Interviewer: The target is the ribonuclease VapC: MILVDTSVWIDHLRIEDRTLAGLLNSGVVICHPFIIGEIALGSLRNRRRVIDALQGLASLPSVDDATVLSFIEQLGLGGRGIGYVDAHLMTAAAKTAGTTIWTRDRRLRNVAHELSLATPDNLLT

The starting design is an antibody Fv: VH: QVQLVQSGAEVKKPGASVKVSCETSGYTFTSHGISWVRQAPGHGLEWMGWILPEFEKANYAQKLQGRVTMTTDTSTSTAYMELRSLRSDDTAVYYCARISTETQAMDYWGQGTLVTVSS VL: DIQMTQSPSSVSASVGDRVTITCRASQGISDELAWFQHKPGKAPKLLIYAASSLQSGVPSRFSGSGSGTDFTLTISSLQPEDFATYYCQQYYTQKYTFGQGTRLEIK

Co-folded model of the target and the binder:
Amino acid sequence: MILVDTSVWIDHLRIEDRTLAGLLNSGVVICHPFIIGEIALGSLRNRRRVIDALQGLASLPSVDDATVLSFIEQLGLGGRGIGYVDAHLMTAAAKTAGTTIWTRDRRLRNVAHELSLATPDNLLT
Amino acid sequence: QVQLVQSGAEVKKPGASVKVSCETSGYTFTSHGISWVRQAPGHGLEWMGWILPEFEKANYAQKLQGRVTMTTDTSTSTAYMELRSLRSDDTAVYYCARISTETQAMDYWGQGTLVTVSS
Amino acid sequence: DIQMTQSPSSVSASVGDRVTITCRASQGISDELAWFQHKPGKAPKLLIYAASSLQSGVPSRFSGSGSGTDFTLTISSLQPEDFATYYCQQYYTQKYTFGQGTRLEIK
């Protein structure tokens, strides 16, 4: 399963991303409540339709803040330029076998790659 | 007292697999990652990978990807490293080490396990 | 992967000498560098973390310095128990790497 980060979703909602559309058709896209929240804070056309569609996707299991803070501590992720939402996404993906992260944020992508959590480029074609 | 105790020496033939254990005590097992490091005779230290027991998440050195599996058993506070398709150049002393959450360095080490792969 | 290059490969020195070992990273690693001492038949021993911080229980004659790409381990007054192989190791990325080692021999 591929967890598609907010950066990719925002681009897709502005101008259709053919790669993402193909992945959605193949049923390999998984979402996260915090990604939905970040998208919901943006300026959306057809807000209800967009939020309903995102909520219809499979979602990663909930990870509490204590678990995310433990993940940050054990890996020493402080100062890497990633946000707390990014840490939630990485923790959720790390706890869910077969889940990788697709992001256009360079800093999140670098850390995800180091953790072997980055979606391989050959799956994004 | 933090302590890591490894399983005993093993002799294997090429093509076989080996599984080394690392039993920990003196701290909460799930609070720290466990790193695996080896040293072949006449060579330097080589990092193999680490595992985070709490998350069941392992991360491997690129050159070993596909041949190594790291697992844990939280009920026994034990980490495992399995290396498959052994070759003679896999002959080495294998170490487990705890990753400090305060410093991120490998602060406590097991005694080492000699694995000999003879052709 | 980040490559770590140590210099020199080996050093011969006398008790009481000052010894300096260097380590160079192939890219910037901030201060996320450790130094280890390794003696035959024993597990590696952590000496320095965060480039310059002395691990608890390590004698004060050991010191580290540097940041970015260039790092130094110094033994200010060599003792007989200090002959060993010394390794630097980066932990800036989640895929750790060691230097090739520096063998310190007592004359």
């Amino acid at each position: 399963m591929i967890l598609v980060d907010t950066s990719v979703w925002i681009d897709h909602l502005r101008i259709e991303d053919r790669t993402l559309a193909g992945l959605l058709n193949s049923g390999v896209v998984i979402c996260h409540p915090f990604i939905i929240g970040e998208i919901a804070l943006g300026s959306l056309r057809n807000r209800r339709r967009v939020i309903d569609a995102l909520q219809g996707l499979a979602s990663l299991p909930s990870v509490d803040d204590a678990t995310v803070l433990s993940f940050i501590e054990q890996l020493g992720l402080g100062g890497r330029g990633i946000g707390y939402v990014d840490a939630h996404l990485m923790t959720a993906a790390a706890k869910t076998a077969g889940t990788t992260i697709w992001t256009r944020d360079r800093r999140l992508r670098n850390v995800a790659h180091e953790l072997s959590l980055a979606t391989p480029d050959n799956l994004l074609t | 007292q933090v302590q890591l105790v490894q399983s005993g020496a093993e002799v294997k033939k090429p093509g076989a697999s080996v599984k080394v254990s690392c039993e920990t005590s003196g701290y909460t097992f799930t609070s720290h990652g466990i790193s695996w490091v080896r040293q072949a005779p006449g060579h330097g230290l080589e990092w193999m990978g680490w595992i985070l027991p709490e998350f069941e998440k392992a991360n491997y050195a690129q050159k070993l990807q596909g041949r190594v599996t790291m697992t844990t058993d939280t009920s026994t506070s034990t980490a495992y490293m399995e290396l498959r398709s052994l070759r003679s150049d896999d002959t080495a002393v294998y170490y487990c080490a705890r990753i400090s959450t305060e410093t991120q360095a490998m602060d406590y080490w097991g005694q080492g396990t000699l694995v000999t792969v003879s052709s | 992967d980040i490559q770590m290059t140590q210099s020199p490969s080996s050093v011969s020195a006398s008790v009481g000498d000052r010894v300096t070992i260097t380590c160079r990273a192939s890219q910037g690693i901030s201060d996320e560098l450790a130094w280890f001492q390794h003696k035959p038949g024993k597990a590696p021993k952590l000496l320095i973390y965060a480039a310059s911080s002395l691990q608890s229980g390590v004698p004060s004659r050991f010191s580290g310095s540097g940041s970015g790409t260039d790092f130094t381990l110094t033994i200010s007054s060599l003792q007989p128990e200090d002959f060993a192989t010394y390794y630097c190791q980066q932990y800036y990325t989640q895929k750790y790497t060691f230097g090739q080692g520096t063998r310190l021999e007592i004359k």

How does it sit?

Designer: Everything I say about structure and binding is computed, not measured. Numbering runs sequentially along each chain; HC and LC mark the antibody's heavy and light chains, and unmarked residues are the target's. CDR-H2 covers a helical surface around Phe71, Leu75 and Leu115. CDR-H3 meets Glu73 through Gly76, while CDR-L3 reaches Arg80 and Glu114 through Ser116. Each candidate modifies the incumbent, the best design so far, and is compared with it.

Interviewer: HC Trp50 rests against Leu75 and Leu115. Which way would HC p.Trp50Phe move binding?

Designer: Upward, in the prediction, making this the incumbent. Phenylalanine keeps only the Leu75 contact, so the contacts don't explain the gain, though a smaller ring may fit more easily.

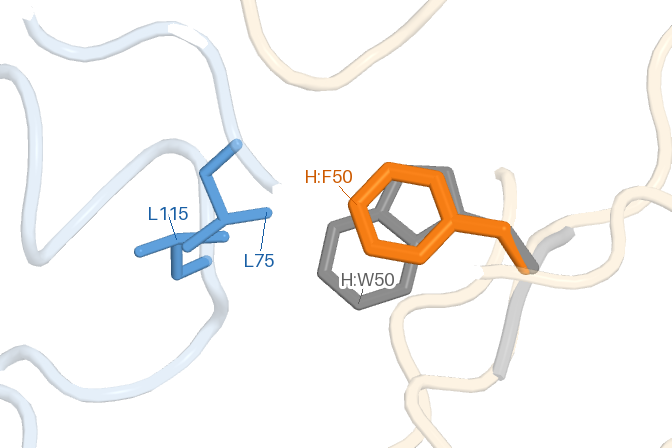
HC p.Trp50Phe beside Leu75 and Leu115, with the old side chain gray, the new one orange and target residues blue. Dashes in these pictures mark polar contacts in a single prediction; the text follows the consensus of the predictions, so the two can differ.

Interviewer: HC Leu52 now touches Phe71 and Leu75. Is HC p.Leu52Tyr worth pursuing?

Designer: No, predicted binding is far worse. No reliable pose emerges; perhaps tyrosine is too bulky and polar for this hydrophobic spot.

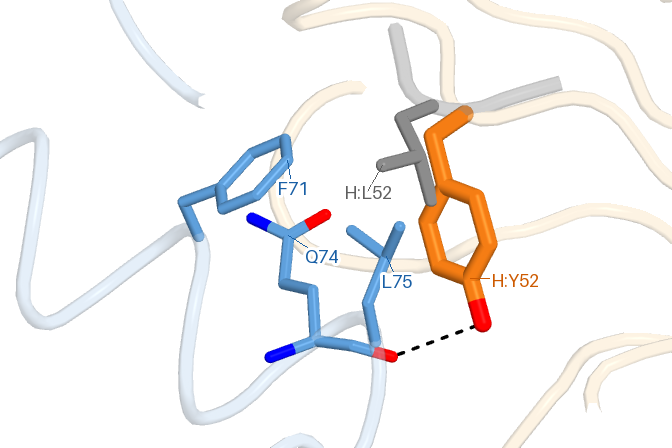
HC p.Leu52Tyr with Phe71, Gln74 and Leu75.

Interviewer: HC Phe55 lies against Thr67, Ser70, Phe71, Thr91 and Lys95. Does HC p.Phe55Ile make the binder less sticky?

Designer: Yes, much less, by prediction, and its placement becomes uncertain. Isoleucine is hydrophobic too, but probably cannot span the ring's footprint.

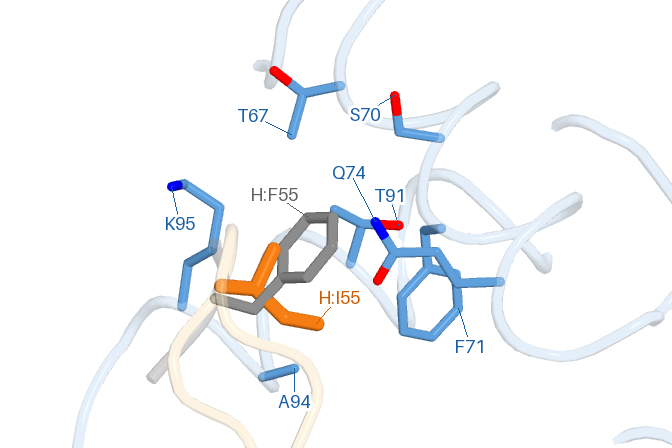
HC p.Phe55Ile with target residues including Thr67, Phe71, Thr91 and Lys95.

Interviewer: HC Lys57 touches Ala94 and Leu117 and hydrogen-bonds to Leu115's backbone; HC Thr101 meets Glu73 and Gln74. Would HC p.Lys57His + p.Thr101Val lose grip?

Designer: No, the modelled grip tightens, and both substitutions carry forward. Each position keeps its contacts, and HC Asn59 gains a hydrogen bond to Ser116. Less charge and polarity may make burial easier, but neither substitution can take sole credit.

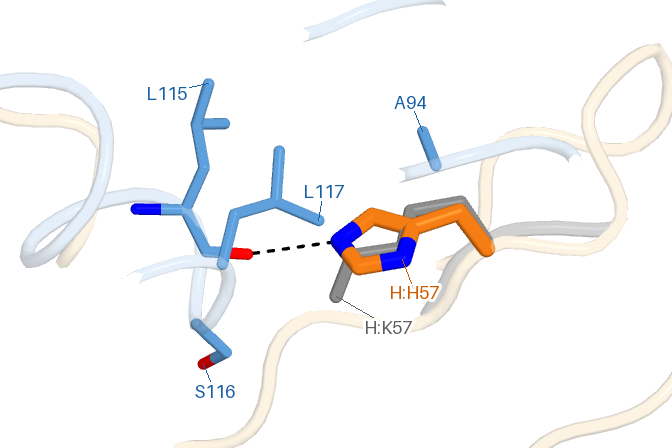
HC p.Lys57His with Ala94, Leu115, Ser116 and Leu117.

Interviewer: HC Ser31 grazes Gln74, and HC Glu54 hydrogen-bonds to Ser70 and Gln74. LC Gln94 bonds to the Leu75 and Glu114 backbone and touches Leu115; LC Lys95 touches Glu114 and bonds to Ser116. What does HC p.Ser31Asp + p.Glu54Leu + LC p.Gln94Gly + p.Lys95Arg do to affinity?

Designer: It lowers predicted affinity. HC Asp31 adds a backbone bond to Gln74 and LC Arg95 keeps the Ser116 bond, but HC Leu54 and LC Gly94 hardly reach the target. The lost hydrogen bonds plausibly outweigh the new one.

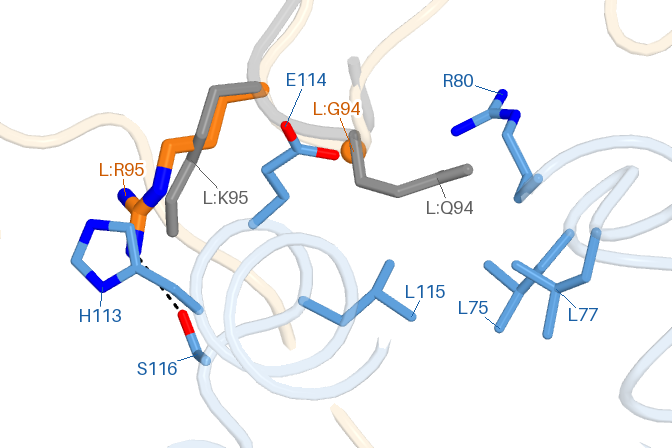
LC p.Gln94Gly + p.Lys95Arg with target residues including Leu75, Glu114, Leu115 and Ser116.

Interviewer: HC Leu52 and HC Phe55 both touch Phe71. Does HC p.Leu52Ile + p.Phe55Ser compromise binding?

Designer: Yes, severely, in the model. The antibody shifts pose, with HC Ile52 against Asp11, Arg14 and Ile15, and HC Ser55 bonding to Asp11. That suggests the original pair anchors it at Phe71.

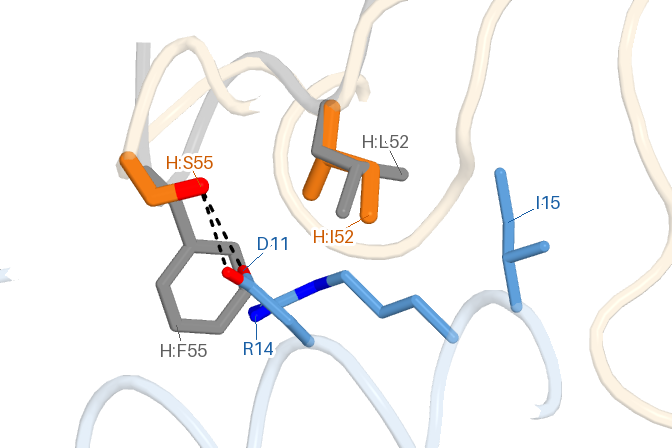
HC p.Leu52Ile + p.Phe55Ser near Asp11, Arg14 and Ile15, with the old binder laid onto the new pose.

Interviewer: HC Glu56, HC Glu102, LC Asp31 and LC Glu32 make no lasting target contact. Where, if anywhere, would HC p.Glu56Gly + p.Glu102Leu + LC p.Asp31Asn + p.Glu32Lys move binding?

Designer: Upward, as computed, and all four join the incumbent. None makes steady contact afterward either. LC Gln94 gains packing against Leu75, while HC Gln104 loses a bond to Gly76's backbone. Shedding negative charge might help, but the contacts offer no clear explanation.

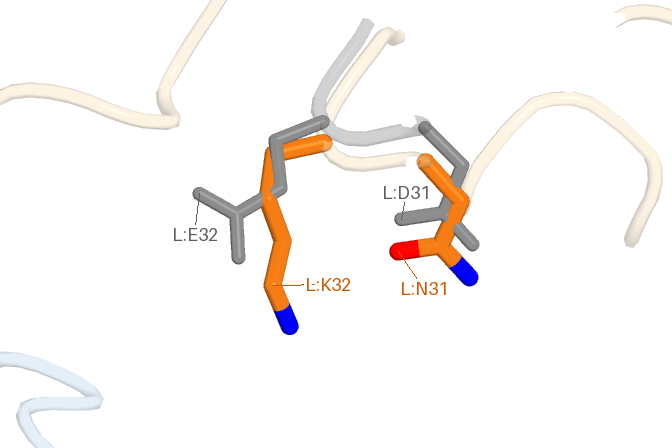
LC p.Asp31Asn + p.Glu32Lys, with no target residue close enough to draw.

Interviewer: LC Lys95 still touches Glu114 and bonds to Ser116. Is LC p.Lys95Ala worth pursuing?

Designer: No, it is expected to bind far worse. Alanine loses both contacts, so a long hydrogen-bond donor seems important here, and positive charge may suit the acidic Glu114.

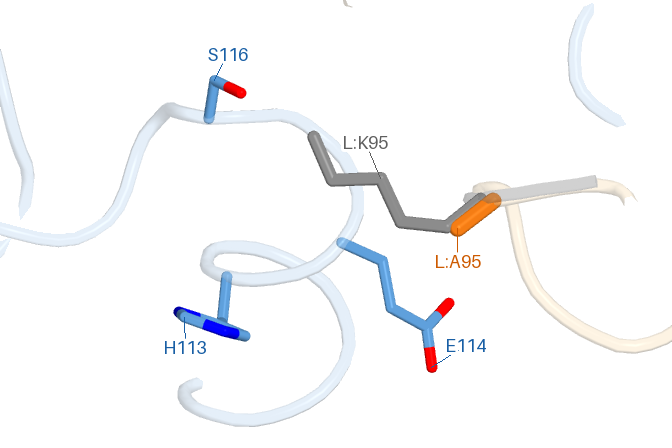
LC p.Lys95Ala with His113, Glu114 and Ser116.

Interviewer: HC His57 bonds to Leu115's backbone; HC Gln104 bonds to Glu73's backbone and touches Gly76. LC Gln94 and LC Lys95 engage Leu75 and Glu114 through Ser116. Is HC p.His57Lys + p.Gln104Leu + LC p.Gln94Glu + p.Lys95Arg less sticky?

Designer: Yes, far less in the prediction, with no dependable pose. Leucine's side chain cannot hydrogen-bond, and glutamate brings negative charge near Glu114; either could contribute.

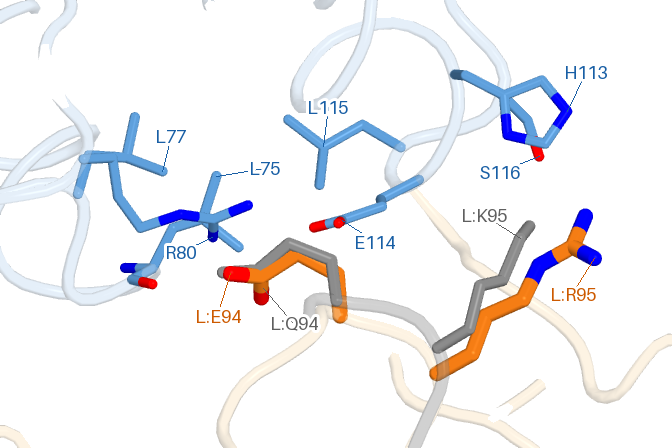
LC p.Gln94Glu + p.Lys95Arg with target residues including Leu75, Arg80, Glu114 and Ser116.

Interviewer: HC Val101 sits against Glu73 and Gln74. Would HC p.Val101Met loosen the grip?

Designer: No, the predicted grip stays about the same, so valine remains. Methionine only brushes Glu73, while HC Gln104 picks up Leu75, possibly compensating.

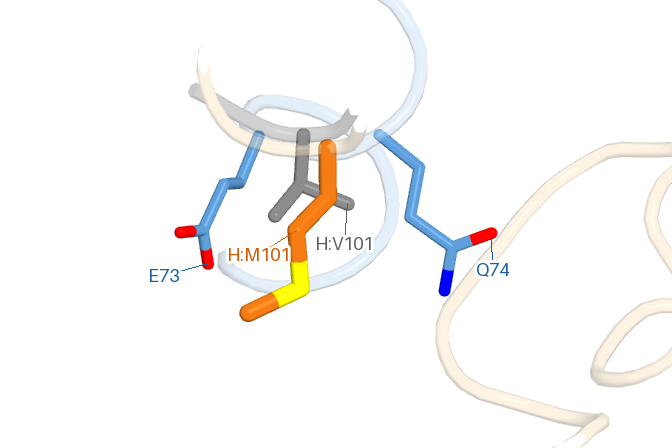
HC p.Val101Met with Glu73 and Gln74.

Interviewer: HC Glu54 bonds to Ser70 and Gln74. HC Asn59 bonds to Ser116 and Glu114's backbone and touches Leu115. What does HC p.Glu54Pro + p.Asn59Thr do to affinity?

Designer: Computed affinity drops sharply. Both replacements merely skim the target, and the bonds from LC Tyr92 to Arg80 and LC Lys95 to Ser116 vanish too. Proline lacks a polar tip, and threonine is probably too short.

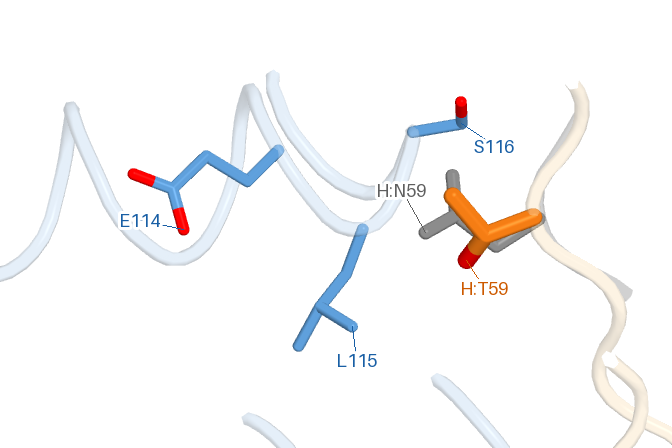
HC p.Asn59Thr with Glu114, Leu115 and Ser116.

Interviewer: Return to HC His57, HC Gln104, LC Gln94 and LC Lys95, which bond to Leu115, Glu73, Leu75, Glu114 and Ser116. Does HC p.His57Phe + p.Gln104Arg + LC p.Gln94Ala + p.Lys95Ala compromise binding?

Designer: Yes, predicted binding suffers heavily. Some packing survives, but all four positions lose their hydrogen bonds, as does HC Thr30 with Gln74. LC p.Lys95Ala is very costly alone, so the others' share is unclear.

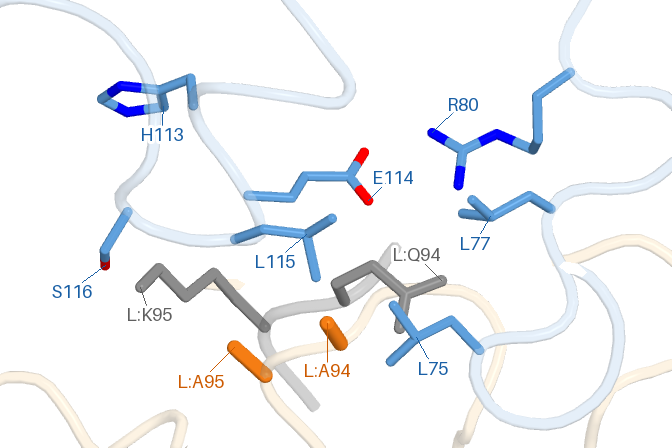
LC p.Gln94Ala + p.Lys95Ala with target residues including Leu75, Glu114, Leu115 and Ser116.

Interviewer: HC Thr30 and LC Tyr92 bond through their backbones to Gln74 and Arg80, respectively; HC Leu52 and HC Phe55 cover Phe71 and its neighbors. Which way would HC p.Thr30Asn + p.Leu52Ile + p.Phe55Ile + LC p.Tyr92Glu move binding?

Designer: Downward, in the model. HC Asn30 keeps its bond, but LC Glu92 doesn't. HC Ile52 retains only Leu75, and HC Ile55 touches Phe71, Ala94 and Lys95, a smaller footprint that likely contributes. The contacts don't reveal why the loss is milder than with HC p.Phe55Ile alone.

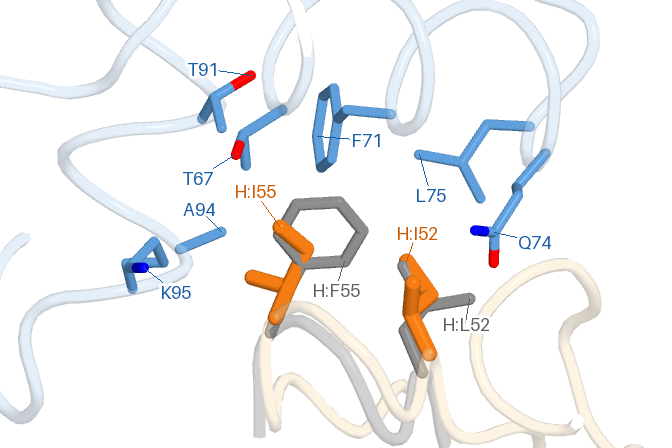
HC p.Leu52Ile + p.Phe55Ile with target residues including Phe71, Leu75, Ala94 and Lys95.

Interviewer: HC Phe50, HC Leu52, HC Phe55 and HC His57 cover a patch including Phe71, Leu75, Ala94 and Leu117. Is HC p.Phe50Leu + p.Leu52Ile + p.Phe55Ile + p.His57Leu worth pursuing?

Designer: No, modelled binding is much worse, and no convincing pose appears. Three rings go at once, which suggests hydrophobicity cannot replace shape.

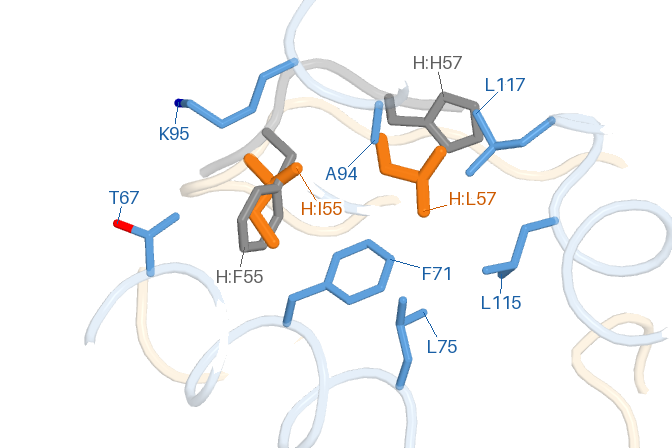
HC p.Phe55Ile + p.His57Leu with target residues including Phe71, Ala94, Leu115 and Leu117.

Interviewer: HC Ser31 only grazes Gln74. Does HC p.Ser31Thr make the binder less sticky?

Designer: No, it is predicted to be about equally sticky, and serine stays. Threonine's backbone bonds to Gln74, but a bond at the interface's edge apparently adds little.

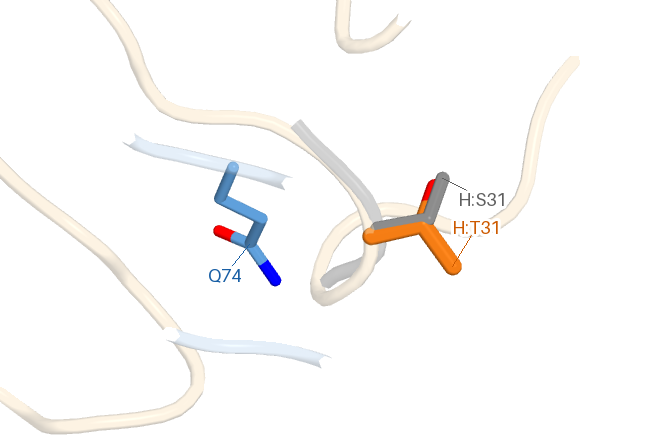
HC p.Ser31Thr with Gln74.

Interviewer: HC Asn59 engages Glu114, Leu115 and Ser116. Would HC p.Asn59Arg lose grip?

Designer: Yes, the computed grip loosens greatly. Arginine keeps both hydrogen bonds and packs more widely, but LC Tyr92 loses its Arg80 bond, LC Gln94 its Leu75 packing and LC Lys95 its Ser116 bond. The larger, charged side chain may push CDR-L3 aside.

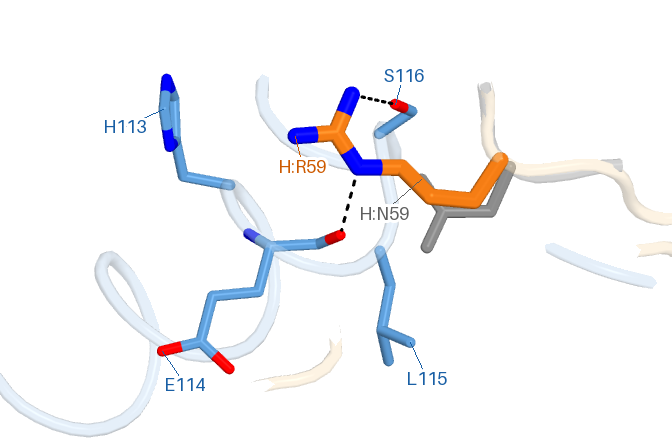
HC p.Asn59Arg with His113, Glu114, Leu115 and Ser116.

Interviewer: Which design is best overall?

Designer: The one carrying HC p.Trp50Phe + p.Glu56Gly + p.Lys57His + p.Thr101Val + p.Glu102Leu + LC p.Asp31Asn + p.Glu32Lys. It has a confidently modelled interface and is predicted to bind far better than the start.

Its sequence is: VH: QVQLVQSGAEVKKPGASVKVSCETSGYTFTSHGISWVRQAPGHGLEWMGFILPEFGHANYAQKLQGRVTMTTDTSTSTAYMELRSLRSDDTAVYYCARISVLTQAMDYWGQGTLVTVSS VL: DIQMTQSPSSVSASVGDRVTITCRASQGISNKLAWFQHKPGKAPKLLIYAASSLQSGVPSRFSGSGSGTDFTLTISSLQPEDFATYYCQQYYTQKYTFGQGTRLEIK

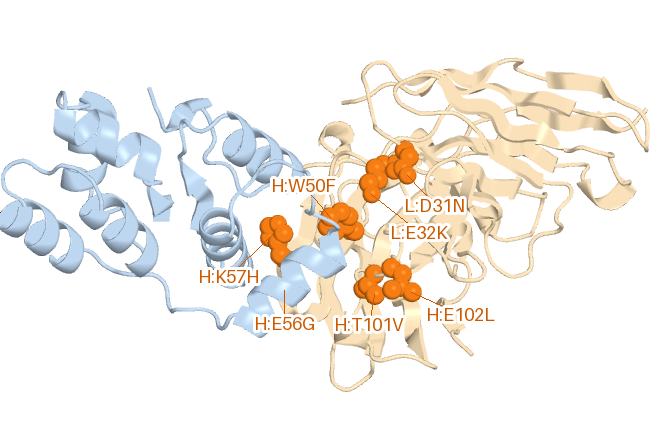
The whole final complex, target pale blue and binder pale orange, with side chains that differ from the start as orange spheres.

Interviewer: What does this target want from a binder?

Designer: The predictions favor a closely fitted hydrophobic core over Phe71 and Leu75: phenylalanine at HC 50 and HC 55, and leucine at HC 52. Around it they favor compact, neutral HC Asn59 and long, positive LC Lys95 facing Glu114 through Ser116. On evidence from combined substitutions only, they also favor hydrogen bonding from HC Glu54, HC His57, HC Gln104 and LC Gln94, and fewer acidic residues outside the contact area. HC 31 and HC 101 tolerate some variation. They argue against losing the ring at HC 55, enlarging HC 52 or HC 59, shortening LC 95, and gaining contacts at one position at its neighbors' expense.